# Substitutions in a minibinder against UPF0102 protein DB32_004213

The target is the UPF0102 protein DB32_004213 from Myxococcota.

Target sequence: MLAMRTRAETGSEAEALVAAKLASQGFAILGRNVRVGRLELDVIARRGSMIVVCEVRARSSARIAEPVESIDRAKIARIRRATAQWLTTAGLGGVSVRFDAASVVFDQDPPRIEYYEEAF

Starting binder: MEWKEGDFKVRVKKREENGLPVYDIEIENPDGEVFPFPFEPESEERVKRIASLTVRIIREEENQ

Folding the sequences together gives this model.
């Protein structure tokens, strides 16, 4: 029997699982739920000179719409702007940035991660 | 703490950073390769859950 989770716990677990997946691929996790102004960047990771900023969505069912539909153009602009600000504050120069998206589906055990490189 | 998930070994070590607990998770695959990552302060139960789910997801990807 699957343990019942709140929406907040599910979102936090989804981000942790995505961060762990990136770590298993050799990324150093620089932050989770990083607040920049009023926006939170879900997962920030680094491998060499590449920074990945990954937006994470938790889904309770595979029947729900595709993850791409959950990130509109206005939010993409805010994420890119927040990332630039974060890099300046962190003093990181000479890096490239890749913006990824991930969806974690909890309707199965273990959950399934749908990962999309360069999603925006 | 330590346990096994199949033929993977999972270790969770607790330390303090700025007066807050931080849990470091280390996952060792069957080849002895270790994948460490820090885990922000949460309950010990959540740390165990995330570590176990992570290993199970990795194992499924290896069966591809």
């Amino acid at each position: 029997m699957l343990a019942m989770r709140t929406r907040a716990e599910t979102g936090s677990e989804a981000e942790a699982l995505v961060a762990a997946k990136l770590a298993s691929q050799g990324f150093a996790i620089l932050g989770r739920n990083v607040r920049v102004g009023r926006l939170e960047l879900d997962v920030i990771a680094r491998r060499g000179s590449m920074i990945v900023v990954c937006e994470v969505r938790a889904r309770s069912s595979a029947r729900i719409a595709e993850p791409v539909e959950s990130i509109d153009r206005a939010k993409i602009a805010r994420i890119r702007r927040a990332t630039a600000q974060w890099l300046t504050t962190a003093g990181l120069g000479g890096v490239s940035v890749r913006f990824d998206a991930a969806s974690v589906v909890f309707d199965q055990d273990p959950p399934r991660i749908e990962y999309y490189e360069e999603a925006f | 703490m330590e346990w096994k998930e199949g033929d993977f070994k999972v270790r969770v070590k607790k330390r303090e950073e700025n007066g807050l607990p931080v849990y470091d998770i280390e996952i060792e695959n069957p080849d002895g390769e270790v994948f460490p990552f820090p885990f922000e302060p949460e309950s010990e139960e959540r740390v165990k859950r995330i570590a176990s789910l992570t290993v199970r997801i990795i194992r499924e990807e290896e069966n591809q």

All the structures and binding outcomes that follow are computed predictions, not measurements.

## Step 1: T54W and I57W

The T54W/I57W variant is predicted to be a weaker binder than the starting design. On the binder's helix, Thr54 rests against target Ala20, and Ile57 fits among target Leu17, Pro110 and Ile113. The variant has no reliable pose, but these indole rings may be too bulky for a close-packed face. Neither is kept.

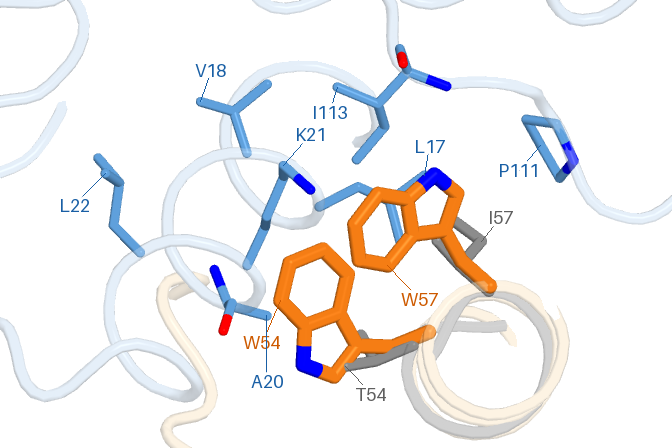
T54W and I57W laid onto the earlier pose near target Leu17, Ala20 and Ile113, with old side chains gray, new ones orange and target residues blue. Here and below, any dashes link polar atoms that lie close in one sampled model; the text follows the consensus of the predictions, so the two can differ.

## Step 2: E40Y

E40Y in the binder is expected to lower affinity for the target. Glu40, in a loop, only grazes target Arg32. Tyrosine trades a charge complementary to that arginine for a large ring, though without a dependable pose the cause stays uncertain. Glu40 remains.

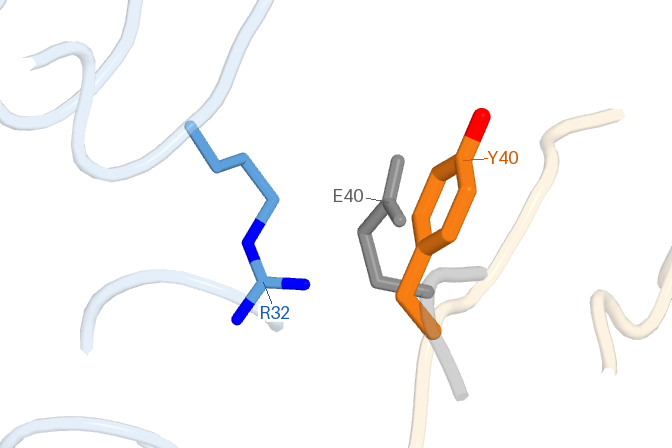
E40Y laid onto the earlier pose, with target Arg32.

## Step 3: L53T

For the L53T variant, the predicted strength of binding persists. Leu53, on the binder's helix, lies against target Pro110 and Pro111. The shorter, more polar threonine cannot be placed with confidence, so this is thin evidence that the contact is dispensable. Leucine stays.

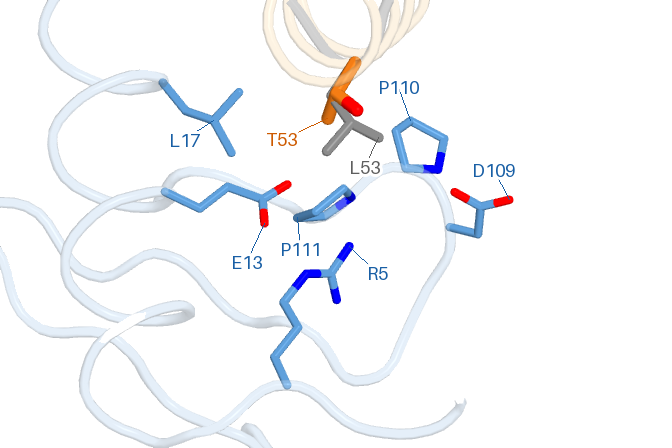
L53T with target Leu17, Pro110 and Pro111.

## Step 4: E42D

The E42D variant is predicted to leave this binder far better able to bind the target. In the binder's loop, Glu42 hydrogen-bonds to target Ser12; Asp42 gives that up and sits near the like charge of target Glu9. Locally that looks unfavorable, but elsewhere binder Phe37 gains target Ala19, binder Pro38 meets target Ile29, and binder Arg46 forms a salt bridge with Glu9. The shorter side chain may let the whole binder seat better. This becomes the running best.

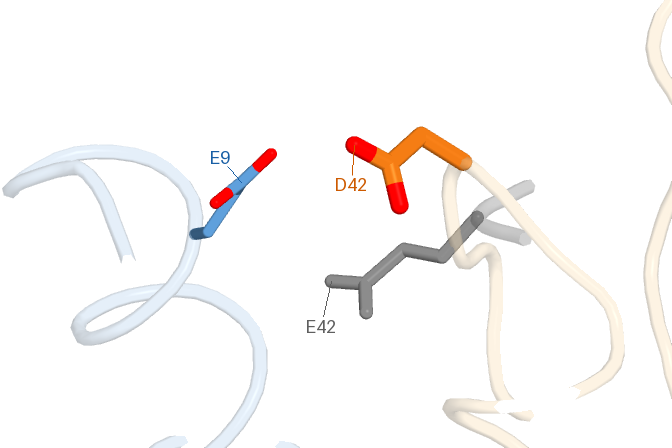
E42D beside target Glu9, with the old binder laid onto the new pose.

## Step 5: V12A, D31G and R56H

With V12A, D31G and R56H in place, the target is predicted to be engaged far worse than by the running best. Binder Val12 and Asp31 have no lasting target contact, while helical Arg56 pairs with target Asp109 and leans on Pro110. Histidine, shorter and mostly neutral, could lose that salt bridge, but no reliable pose emerges and the effects cannot be separated. All are dropped.

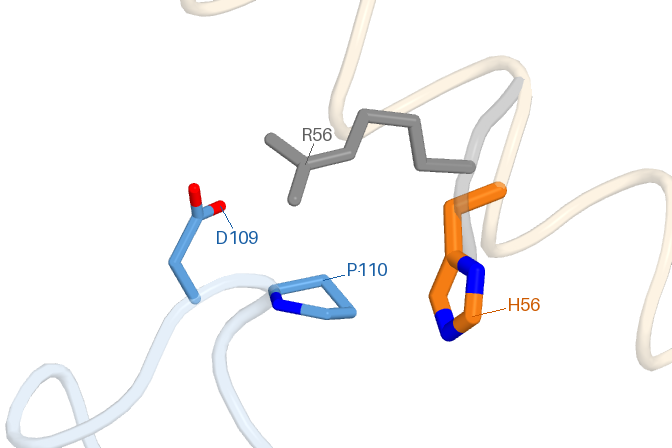
R56H with target Asp109 and Pro110.

## Step 6: F35Y, P36L and R56I

The F35Y/P36L/R56I variant, set against the running best, is a much weaker binder in the prediction. On the binder's fourth strand, Phe35 covers target Ala23 and Ser24, and Pro36 skims Ala23 and Ile29. The substitutions add bulk to that strand and remove the binder's charge opposite target Asp109. With the pose unresolved, any of them could be responsible, and none is kept.

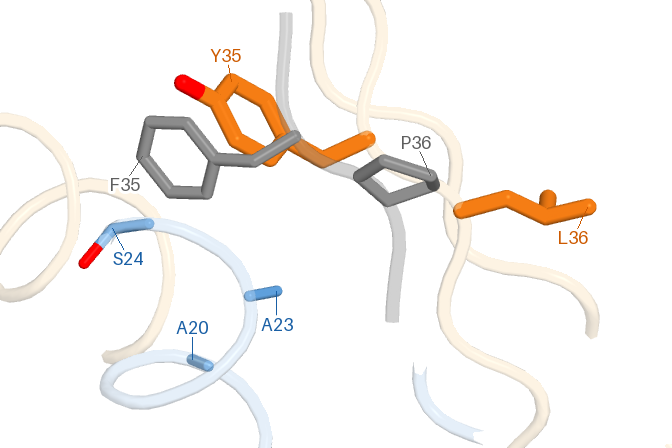
F35Y and P36L with target Ala20, Ala23 and Ser24.

## Step 7: R46K and I57F

R46K and I57F together are expected to lower affinity sharply. Binder Arg46 bridges target Glu9 and Glu13; lysine keeps the charge but lacks the broad guanidinium group. Phenylalanine puts a rigid ring where binder Ile57 meets target Leu17, Pro110 and Ile113. The pose is uncertain, and although crowding at 57 would also fit step 1, neither step isolates it. Both are discarded.

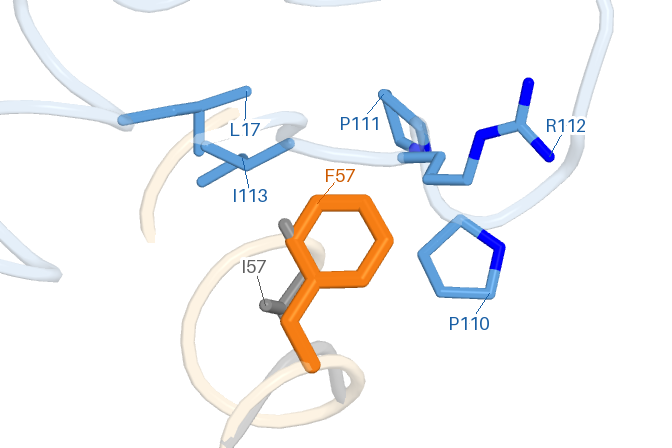
I57F laid onto the earlier pose, with target Leu17, Pro110 and Ile113.

## Step 8: P36A and N63A

For the P36A/N63A variant, the predicted strength of binding grows. Binder Ala36 brushes target Ala23 and Ile29 as lightly as proline did, and position 63, near the end of the helix, makes no steady contact either way. Binder Arg46 even loses its bridge to target Glu9, and binder Arg56 its packing against Asp109. The contacts do not explain the gain. Both substitutions enter the running best.

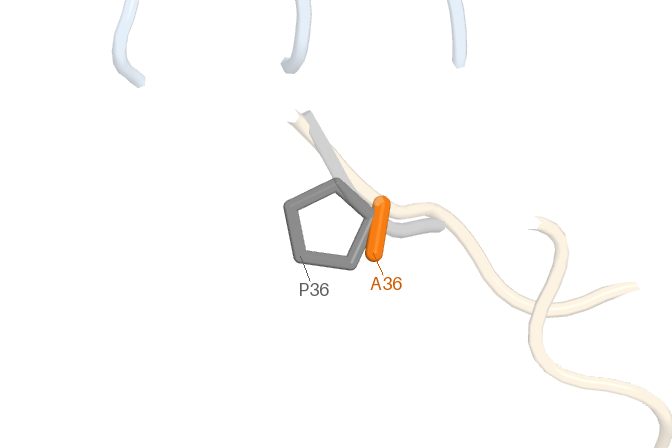
P36A, with no target residue near enough to be drawn.

## Step 9: E62L

The E62L variant is predicted to leave this binder just as able to bind the target. Neither glutamate nor leucine at this late helical position holds a target contact, which probably explains the indifference. Glu62 is retained.

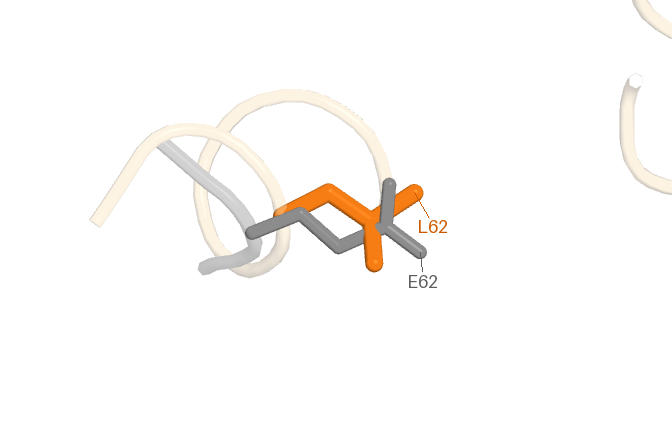
E62L, with no target residue within drawing range.

## Step 10: P38M, F39L and R56L

With P38M, F39L and R56L in place, modelled engagement of the target is much worse than with the running best. Binder Pro38 sits against target Ile29 and Arg32, and binder Phe39 against Ala16. The variant gives up a rigid backbone residue, an aromatic face and the charge opposite target Asp109 all at once. It has no trustworthy pose to apportion the loss, and is set aside.

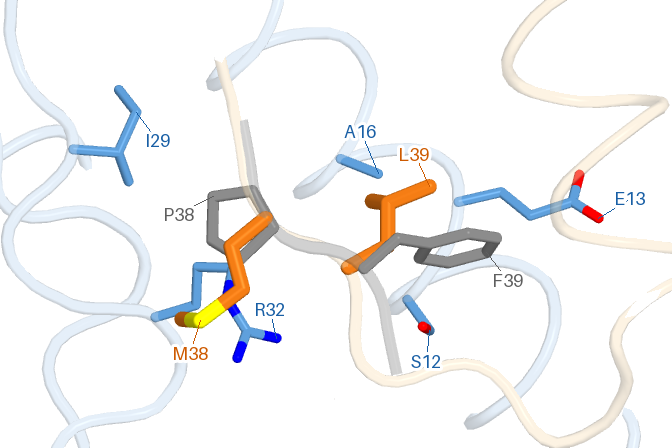
P38M and F39L laid onto the earlier pose, with target Ala16, Ile29 and Arg32.

## Step 11: R56H

The R56H variant, set against the running best, is predicted to be a far weaker binder. Here the substitution stands alone, so the loss belongs to it. Binder Arg56 pairs with target Asp109 and touches Pro110, and this version of the binder may rely on that anchor, although the histidine's own placement is unresolved. Arginine stays.

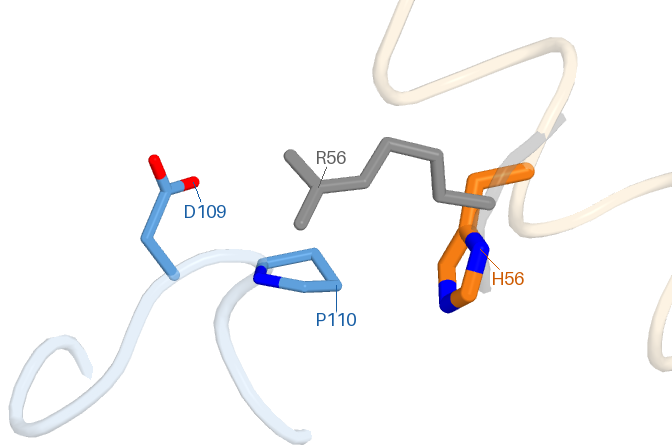
R56H alongside target Asp109 and Pro110.

## Step 12: E2I, T54A and R56H

E2I, T54A and R56H together are expected to raise affinity for the target. Binder position 2 stays clear of the interface. Binder Ala54 only skims target Leu17 and Ala20, where threonine pressed on Ala20, and His56 keeps target Pro110 without the Asp109 bridge.

Elsewhere, binder Phe37 gains target Ala16, binder Glu40 makes a backbone hydrogen bond to target Ser12, and binder Asp42 meets target Glu9. Binder Ile57 and Glu60 leave Pro110, and binder Arg49 releases target Glu13. Since R56H alone was so costly, its companions evidently change the context; perhaps the smaller Ala54 lets the binder settle differently, though E2I may contribute. All three are carried forward.

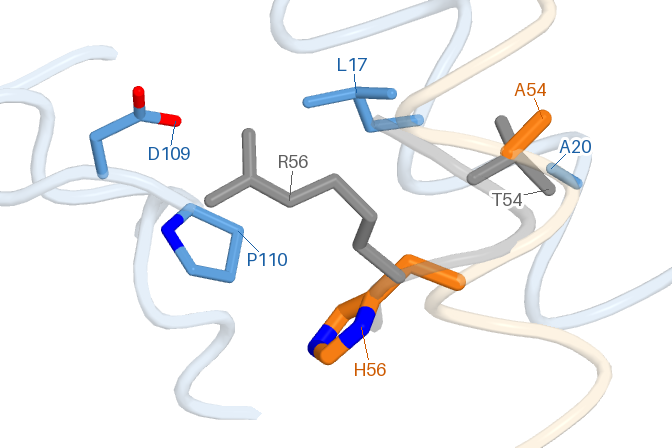
T54A and R56H with target Leu17, Ala20, Asp109 and Pro110.

## Step 13: A36P

For the A36P variant, the computed strength of binding holds. The restored proline on the binder's strand grazes target Ala23 and Ile29 just as alanine does. This hints that N63A mattered more in step 8, though the background has since changed. Ala36 remains.

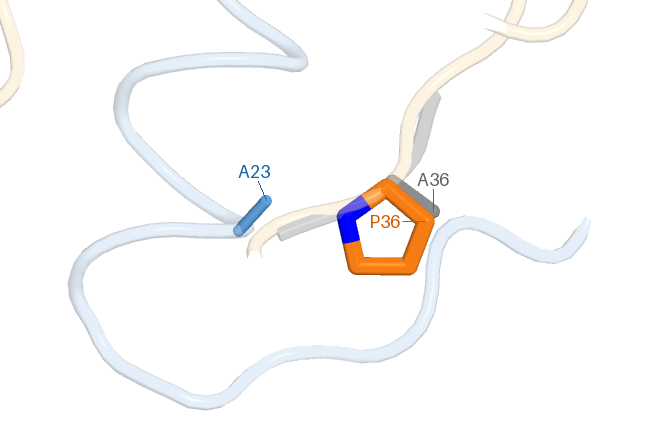
A36P with target Ala23.

## Step 14: E40P and A54P

The E40P/A54P variant is predicted to leave this binder far less able to bind the target. Binder Glu40 now offers a backbone hydrogen bond to target Ser12 and a salt bridge to Arg32, while Ala54 lies mid-helix, facing target Leu17 and Ala20. Proline has no amide hydrogen and constrains the backbone, so it could disturb the loop, the helix or both. No convincing pose is found, and both are rejected.

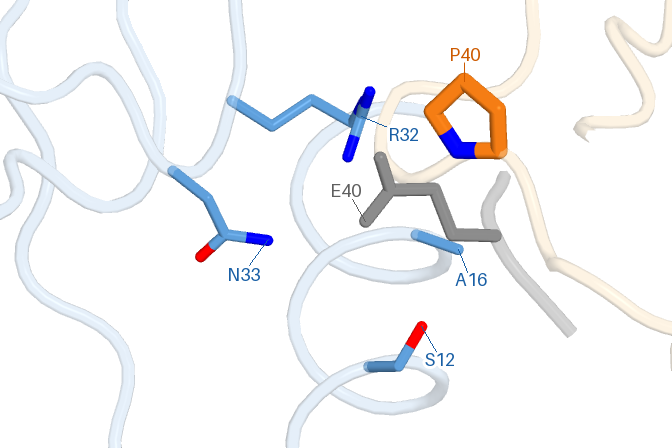
E40P laid onto the earlier pose, with target Ser12 and Arg32.

## Step 15: F35M and E40Q

With F35M and E40Q in place, the target is predicted to be engaged about as well as by the running best. Binder Met35 covers target Ala23 and Ser24 as phenylalanine did. Binder Gln40 loses the salt bridge to target Arg32 but still lies against it and keeps the backbone bond to Ser12. Shape may therefore matter more than charge at 40. The running best is unchanged.

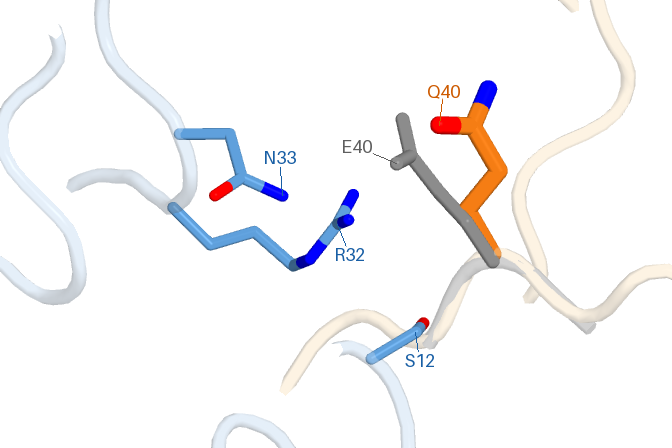
E40Q with target Ser12 and Arg32.

## Step 16: L20K and H56R

The L20K/H56R variant, set against the running best, is an equivalent binder in the prediction. Binder position 20, on the third strand, has no steady target contact as either residue. Binder Arg56 recovers the bridge to target Asp109, while binder Arg49 switches from Asp109 to target Glu13. With Arg49 already serving Asp109, an arginine at 56 may now be redundant. Neither substitution is adopted.

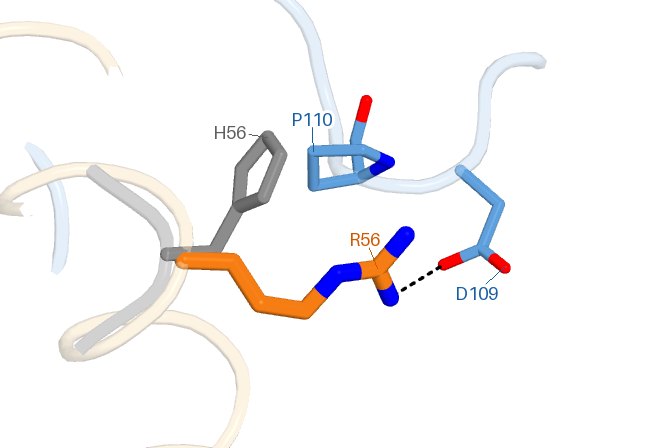
H56R with target Asp109 and Pro110.

## Step 17: P38Y, F39W and E61M

P38Y, F39W and E61M together are expected to lower affinity greatly. Binder Tyr38 keeps target Ile29 and Arg32, reaches Gly31 and hydrogen-bonds to the Arg32 backbone. Binder Trp39 keeps the packing on target Ser12, Glu13 and Ala16 and adds hydrogen bonds to Ser12. On the helix, Met61 merely rests on target Gln25, where glutamate hydrogen-bonded to it, touched Ser24 and paired with Lys21.

Binder Arg46 gains packing on target Glu9, but binder Glu40 loses its backbone bond to Ser12 and Asp42 leaves Glu9. The larger rings may displace that loop, so new contacts need not mean a better fit. Nothing is kept.

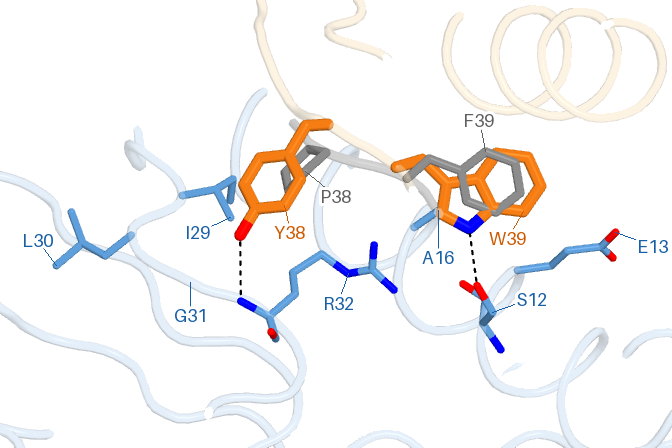
P38Y and F39W with target Ser12, Glu13, Ala16, Ile29 and Arg32.

## Step 18: V34K and I58Q

For the V34K/I58Q variant, the predicted strength of binding grows. Binder position 34, on the fourth strand, has no steady contact before or after. Helical Gln58 lies against target Ser24 as isoleucine did, and its amide may suit that polar neighbor better. Binder Val22, Arg46 and Ile57 gain packing on target Arg32, Arg5 and Ala20, respectively, while binder Phe35 leaves Ser24 and binder Glu61 parts from Lys21. Neither substitution can be credited alone, and both join the running best.

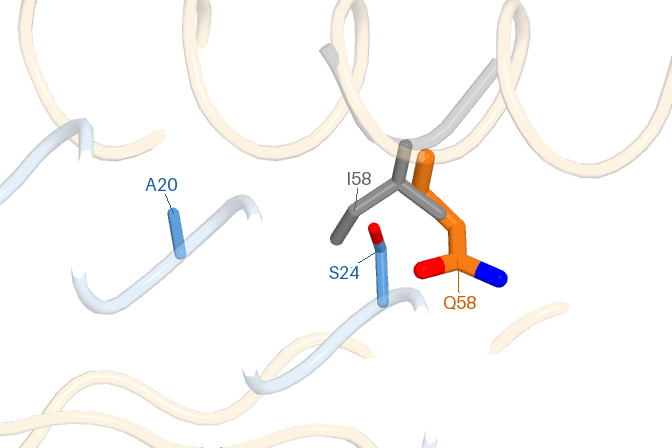
I58Q with target Ala20 and Ser24.

## Step 19: F37W and E61D

The F37W/E61D variant is predicted to leave this binder much less able to bind the target. Binder Phe37 lies across target Ala16, Ala19 and Ala20, a shallow surface where tryptophan may not fit. Aspartate shortens the side chain with which binder Glu61 reaches target Ser24. Lacking a reliable pose, the cause remains open, and both are dropped.

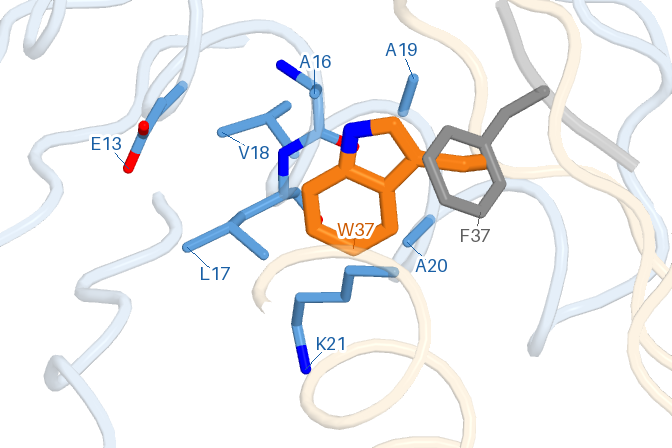
F37W laid onto the earlier pose, with target Ala16, Ala19 and Ala20.

## The overall best design

The best design comes from step 18 and carries E2I, V34K, P36A, E42D, T54A, R56H, I58Q and N63A. It is predicted to bind far better than the start, with a confidently modelled interface.

Final binder: MIWKEGDFKVRVKKREENGLPVYDIEIENPDGEKFAFPFEPDSEERVKRIASLAVHIQREEEAQ

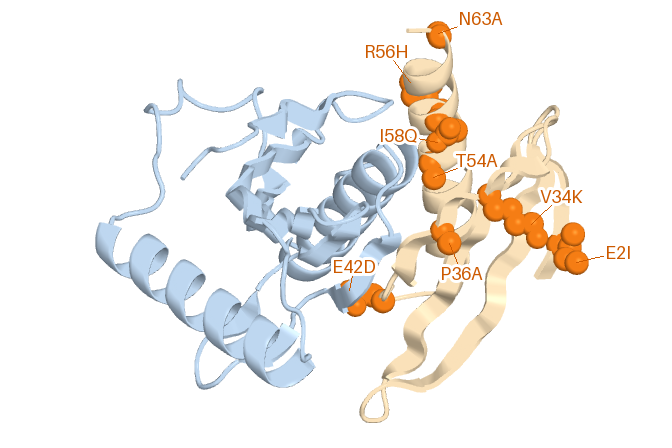
The final complex, with the target pale blue, the binder pale orange and the side chains that differ from the start as orange spheres.

## What this target wants from a binder

The predictions favor close nonpolar packing along the target helix from Ser12 to Ser24. From the binder's strand, Phe37 and Phe39 cover target Ala16, Ala19 and Ala20, Pro38 meets Ile29 and Arg32, and either phenylalanine or methionine at 35 covers Ala23. From the binder's helix, aliphatic Ile50, Leu53 and Ile57 surround target Leu17, reaching between them to Pro110, Pro111 and Ile113. A small Ala54 and a polar Gln58 accompany gains, though neither is tested alone.

At the polar edge, the predictions favor a short aspartate at binder position 42, the clearest single improvement. Binder position 40 suits glutamate or glutamine, lying against target Arg32 with a backbone bond to Ser12, and binder Arg46 supplies a positive partner for target Glu13. Position 56 depends on context: arginine is favored earlier, while histidine serves equally well once Ile2 and Ala54 are present.

The predictions disfavor tyrosine at binder position 40. They also disfavor variants with larger rings at 37, 38, 39, 54 or 57, or with prolines at 40 and 54, although those changes always come in combination.